Q: The target is an ABM domain-containing protein from Pseudomonadota: MTAMNVVHMRVKPGKEDDYVRLHQEMDIRSMPGGRNFWLIRSGERSFVVVGEWDSLEAMANARPAMVANLDKLRPLLEDLGGGRGLTEPWSGEVSLHVKP

The starting nanobody, numbered sequentially along the chain, is: EVQLLESGGGLVQPGGSLRLSCAASGRTFIRFDMGWFRQAPGKGREFVATISGINGATYYGDSVKGRFTISRDNSKNTAYLQMNSLRAEDTAVYYCAAAPHIALDIDNERQYYYWGQGTQVTVSS

Backbone model:
């Protein structure tokens, strides 16, 4: 069953282009069971990463690779506040997909 | 509506062992990451260990690696923490916690939505 994850991050002032470039350099296509990846710019320094996966198992198996990629981003990231740290994630199986 | 119940705490001598259990309500926990945090008097919560509900992968805090082992039995909706080679600094209230999302920062307590009430572990001669 298709699964997705959503990760909100806030970038330090002036690091936005470096952040986007690091994502372009990441070989996300090498993660088994990964389908599509989107980087959403939701504000000046606010970004949301969206991943689409073959299954929750594929996503869970990719956690070490996702953490390794996040480790490259940490110097560019700002704390989200409220105890959230550098990332705020959501994940799950797709319950409804409406196609045009 | 999700409940976690810890058991297995107690008093033990340095070098001893304890096994903590965390019973979870409901079938939805089979997919949750299940973890343990601990809190010593006057300190914040410290990450101890987490085990994935999806693939069984385990993660440990640096202070417990090699001494503690986390496991789960999905047929019983229960997570376990085997604590070996206990030290005085392991004295704390141990909390079971559950995370519904696959988090990257597994040591961030904010990413765990469900918490037990805690069980006391005391390591003293």

A: All structures here are computed rather than measured, so every binding effect is a prediction.

Q: What's the binding outcome of Ser52Asp in the first round?

A: A predicted improvement. In CDR2, serine only grazes target Ala60, whereas aspartate forms a salt bridge with target Arg63. That helix arginine already pairs with binder Asp33, and a second negative charge probably secures it further. This design becomes the reference.

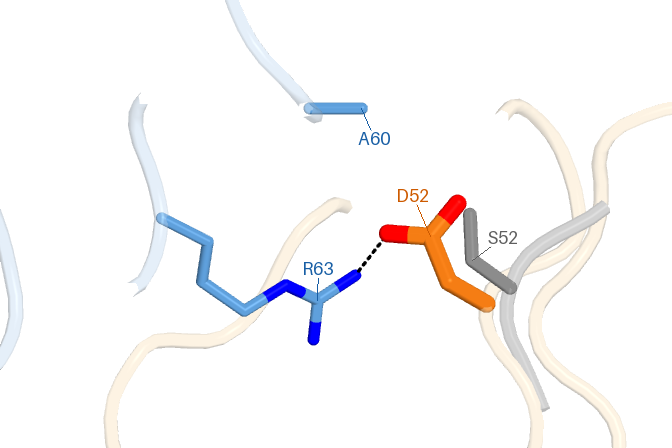
Ser52Asp near target Ala60 and Arg63, with the old side chain gray, the new one orange and target residues blue. These views use one predicted model apiece and draw its polar contacts as dashes; a bond that most other predictions lack is treated as absent in the text.

Q: Does Ile102Ser/Leu104Ile favour or disfavour binding?

A: It strongly disfavours predicted binding. In CDR3, Ile102 lies against target Met59, Ala60 and Arg63; serine gives these up for Pro89, keeping its backbone hydrogen bond to Ser91. Ile104 retains target Leu70 but trades Met66 and Val67 for Val7. Poorer hydrophobic coverage of the helix is a likely cause, though neither substitution is isolated.

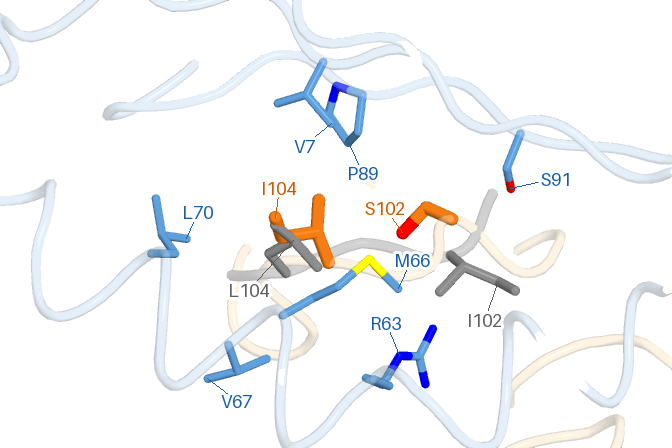
Ile102Ser/Leu104Ile with target Val7, Arg63, Met66, Val67, Leu70, Pro89 and Ser91.

Q: If we swap in Asp52Glu, does the binder hold on any differently?

A: Yes, its modelled hold is far weaker. The salt bridge to target Arg63 survives, but binder His101, Ile102 and Leu104 lose contact with target Pro89, Arg63 and Val67, respectively. The longer side chain may shift how CDR3 sits, so charge alone seems insufficient.

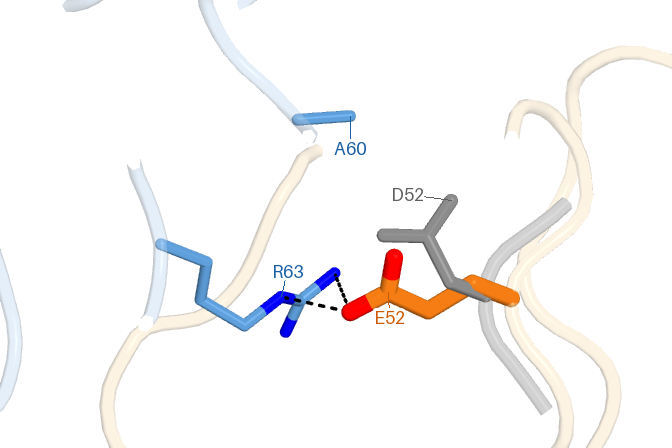
Asp52Glu beside target Ala60 and Arg63.

Q: Would Pro100Asn make the binder better?

A: Probably not; the prediction is worse. Either residue only skims target Ser91, but neighbouring binder His101 loses its hydrogen bond to that serine's backbone. Proline's rigid ring may help shape CDR3.

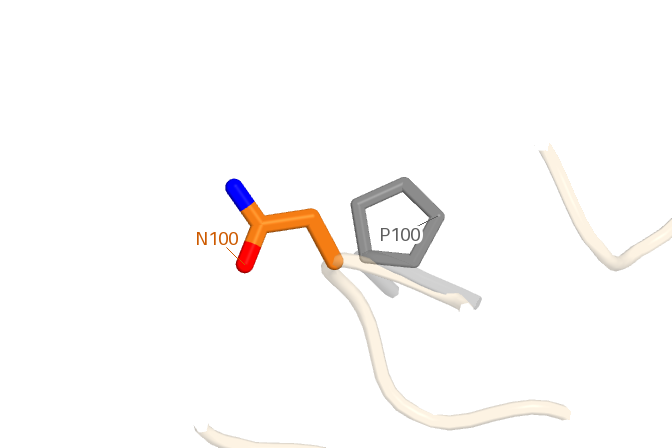
Pro100Asn, with no target residue close enough to draw.

Q: With Ile102Phe, does the binder become less sticky?

A: Yes, it is predicted to be less sticky. Phenylalanine keeps isoleucine's contacts and also reaches target Met66. The contacts don't explain the decline, although a bulky ring may fit this helix face less comfortably.

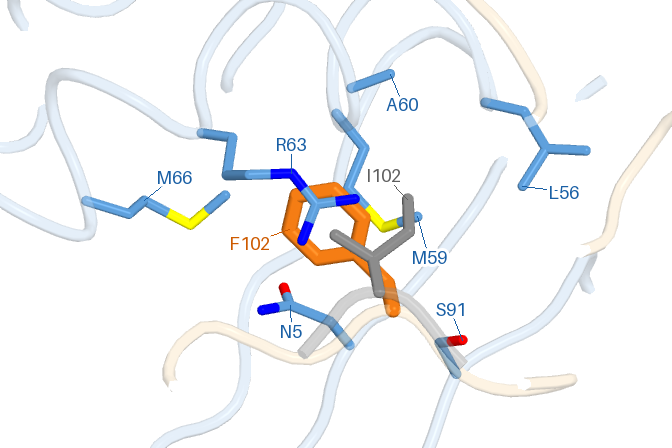
Ile102Phe among target Asn5, Leu56, Met59, Ala60, Arg63, Met66 and Ser91.

Q: Does Tyr59Asp/Gln111Ala improve or worsen binding?

A: It worsens the prediction greatly, and the complex can no longer be modelled reliably. In the reference, Tyr59 in CDR2 brushes target Arg63 and Pro64, while Gln111 in CDR3 rests on Pro89. Without a trustworthy structure, neither the new contacts nor the responsible substitution can be identified.

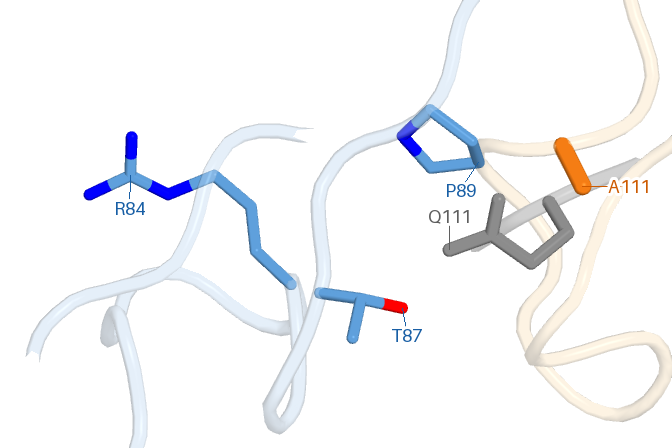
Gln111Ala with target Arg84, Thr87 and Pro89.

Q: What's the outcome of Asp52Gly/Ile54Met?

A: A large predicted reduction. Glycine cannot form the salt bridge to target Arg63, while methionine keeps isoleucine's contacts with target Leu56, Glu57 and Ala60. Binder Leu104 also leaves target Val67 and Leu70. The missing charge is a plausible cause, but methionine may contribute.

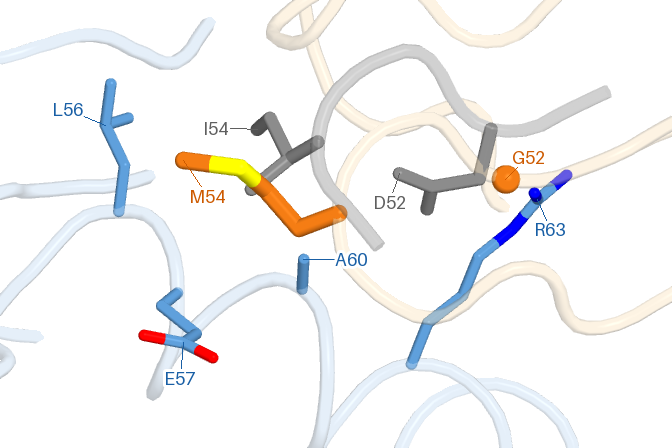
Asp52Gly/Ile54Met near target Leu56, Glu57, Ala60 and Arg63.

Q: Is Asp52Glu/Asn55Thr favourable or unfavourable?

A: Very unfavourable in the model. Glu52 still pairs with target Arg63, but binder Asp33 no longer does. In CDR2, Asn55 hydrogen-bonds to target Asn61 and the Ala60 backbone; threonine merely leans against them. Since Asp52Glu fares poorly alone, threonine's share is unclear.

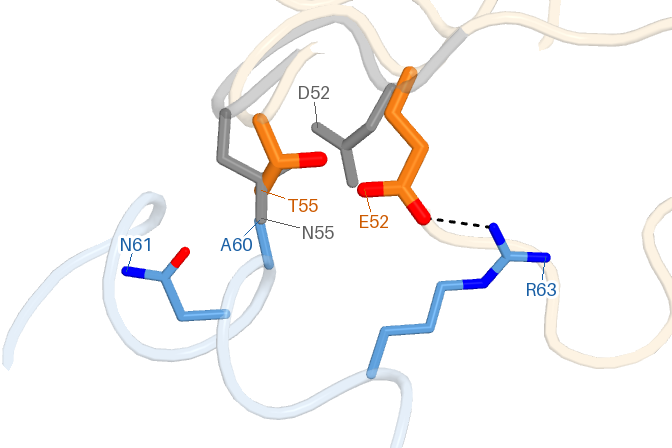
Asp52Glu/Asn55Thr beside target Ala60, Asn61 and Arg63.

Q: Does Asp33Asn/Leu104Asp change the binder's hold?

A: Yes, it is expected to lose much of its hold. Neutral Asn33 in CDR1 gives up the salt bridge to target Arg63. Asp104 abandons target Met66, Val67 and Leu70, instead touching Pro89 and bonding to Arg63 through its backbone. A carboxylate is a poor match for that hydrophobic patch, but either substitution could be costly.

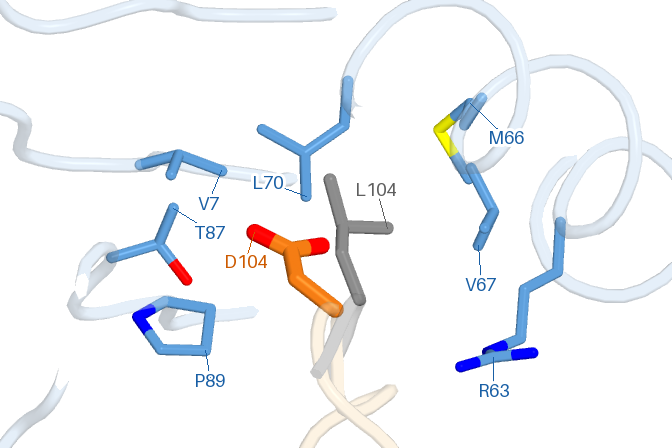
Leu104Asp with target Val7, Arg63, Met66, Val67, Leu70, Thr87 and Pro89.

Q: Would Tyr113Glu give a better binder?

A: Probably not; computed binding is worse. This CDR3 tyrosine lightly touches target Trp90, while glutamate finds no lasting partner, and binder His101 loses target Pro89. The aromatic ring may support the loop, though such slight contact explains little.

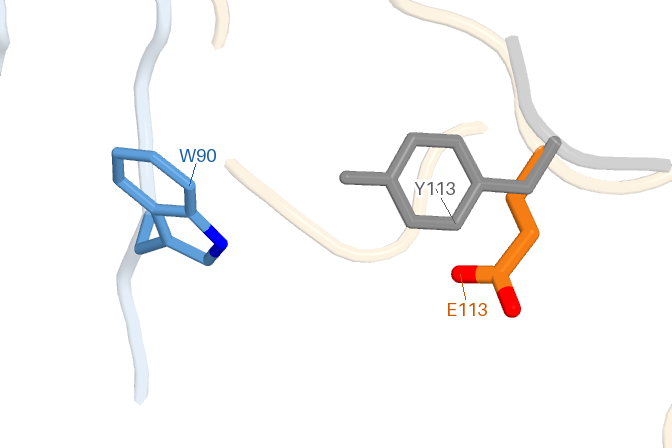
Tyr113Glu near target Trp90.

Q: Is the binder less sticky with His101Ser?

A: Yes, much less, according to the prediction. Histidine spans target Pro89 and Trp90 and hydrogen-bonds to the Ser91 backbone. Serine keeps the latter two interactions but loses Pro89, and binder Leu104 trades target Val67 for Val7. This strand seems to suit a broader side chain.

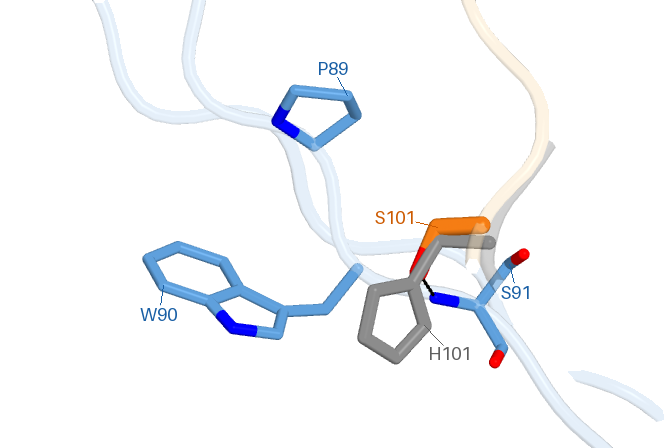
His101Ser against target Pro89, Trp90 and Ser91.

Q: Does Asp52Val/Arg110Met improve binding or worsen it?

A: It sharply worsens predicted binding. Valine forfeits the salt bridge to target Arg63. In CDR3, Arg110 hydrogen-bonds to the target Gly82 backbone and lies along Gly83 and Arg84, which methionine hardly reaches. Binder His101 also loses target Pro89 and Trp90. The two substitutions' effects can't be separated.

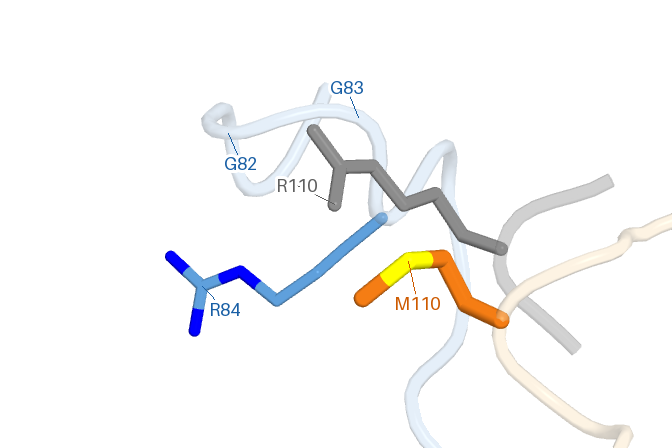
Arg110Met by target Gly82, Gly83 and Arg84.

Q: What does Asp105Glu/Arg110Tyr do to binding?

A: It brings a predicted improvement. In CDR3, Asp105 pairs with target Arg74 and hydrogen-bonds to Thr87. Glutamate drops that salt bridge but keeps the Thr87 bond, rests against Leu86 and adds hydrogen bonds to the backbone of both. Tyr110 retains only target Gly83. Glutamate's reach may suit this loop, and removing a positive charge near target Arg84 may help, but neither is tested alone. Both join Asp52 in the new reference.

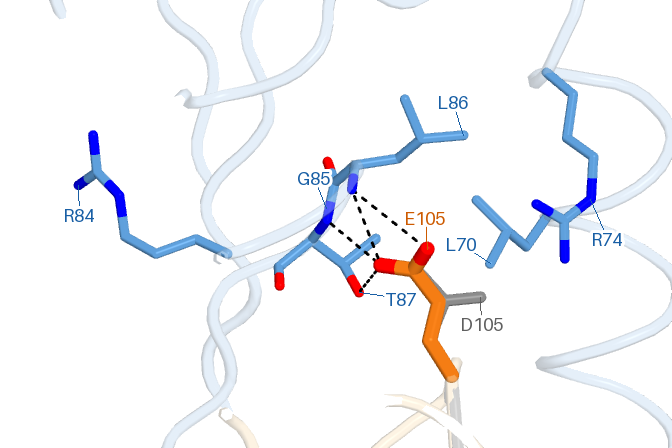
Asp105Glu with target Leu70, Arg74, Arg84, Gly85, Leu86 and Thr87.

Q: Does Ala103Ser favour binding or disfavour it?

A: Neither; the prediction is about the same. This CDR3 position hydrogen-bonds to target Arg63 through its backbone, which either small residue can do. The reference keeps alanine.

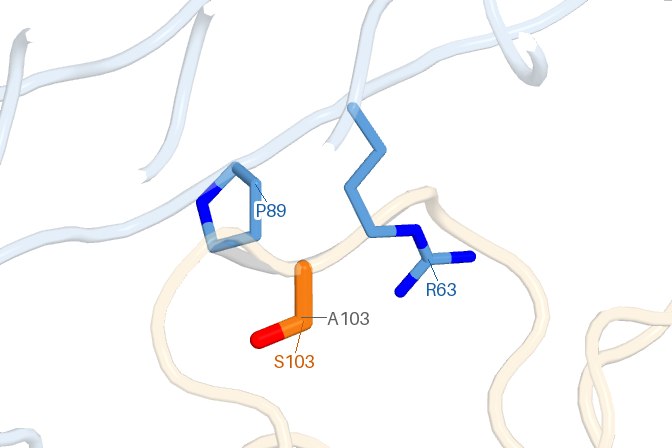
Ala103Ser near target Arg63 and Pro89.

Q: With Tyr59Gly/Tyr110Leu, does the binder hold on differently?

A: Yes, its modelled hold weakens. Glycine loses Tyr59's faint contact with target Arg63. Leu110 touches target Arg84 as well as Gly83, but binder Asn108 loses its hydrogen bond to the Gly83 backbone. Either tyrosine could be helping to position its loop.

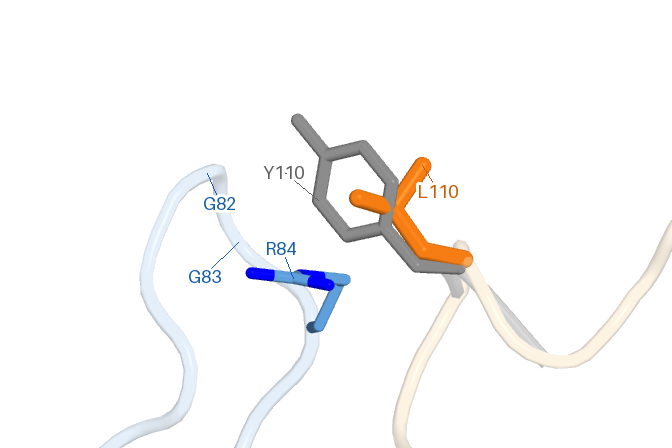
Tyr110Leu beside target Gly82, Gly83 and Arg84.

Q: Would Ile102Asn improve the binder?

A: Probably not; it is predicted to be worse. Asparagine keeps target Met59 and the backbone bond to Ser91, but exchanges nonpolar contact with Ala60 and Arg63 for a hydrogen bond to Arg63. Together with the phenylalanine result, this suggests a preference for a medium-sized hydrophobic residue.

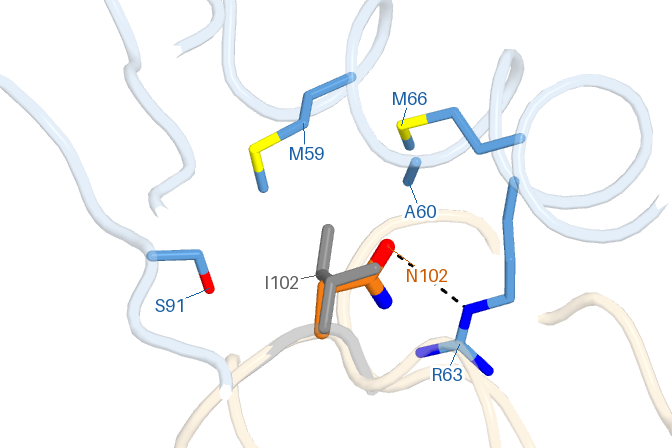
Ile102Asn among target Met59, Ala60, Arg63, Met66 and Ser91.

Q: Which design is best overall?

A: The one carrying Ser52Asp/Asp105Glu/Arg110Tyr, which has a confidently modelled interface and far better predicted binding than the start.

Its sequence is: EVQLLESGGGLVQPGGSLRLSCAASGRTFIRFDMGWFRQAPGKGREFVATIDGINGATYYGDSVKGRFTISRDNSKNTAYLQMNSLRAEDTAVYYCAAAPHIALEIDNEYQYYYWGQGTQVTVSS

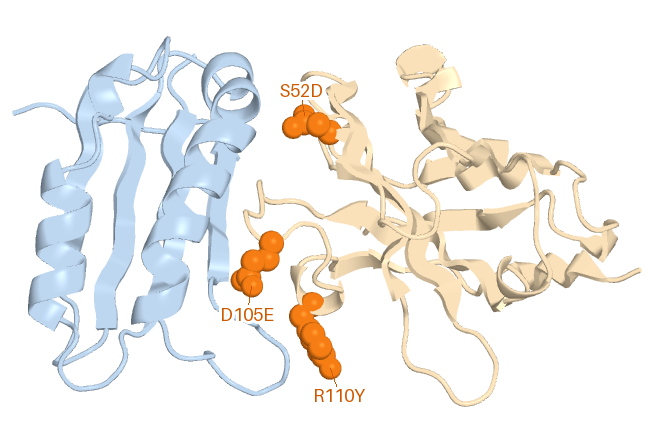
The final complex, with the target pale blue, the binder pale orange and side chains that differ from the start as orange spheres.

Q: What does this target want from a binder?

A: The predictions favour short acidic side chains around target Arg63, supplied by binder Asp33 and Asp52. Along the helical surface they favour aliphatic residues, with Ile102 against target Met59 and Ala60 and Leu104 against Met66 and Val67. Binder Ile54 and Asn55 add nonpolar contact and hydrogen bonds nearby, although the evidence for positions 33, 54, 55 and 104 comes only from paired substitutions.

At the target's Pro89 to Ser91 strand, they favour the ring of binder His101, apparently supported by Pro100 and Tyr113. At the target's Gly83 to Thr87 loop, they favour Glu105 and Tyr110 together, with binder Asn108 and Gln111 also hydrogen-bonding to the target backbone. Binder position 103 accepts alanine or serine.

They argue against lengthening or neutralising binder Asp52, putting a polar or aromatic residue at 102, shrinking His101, or replacing Pro100 and Tyr113 merely because they make little direct contact.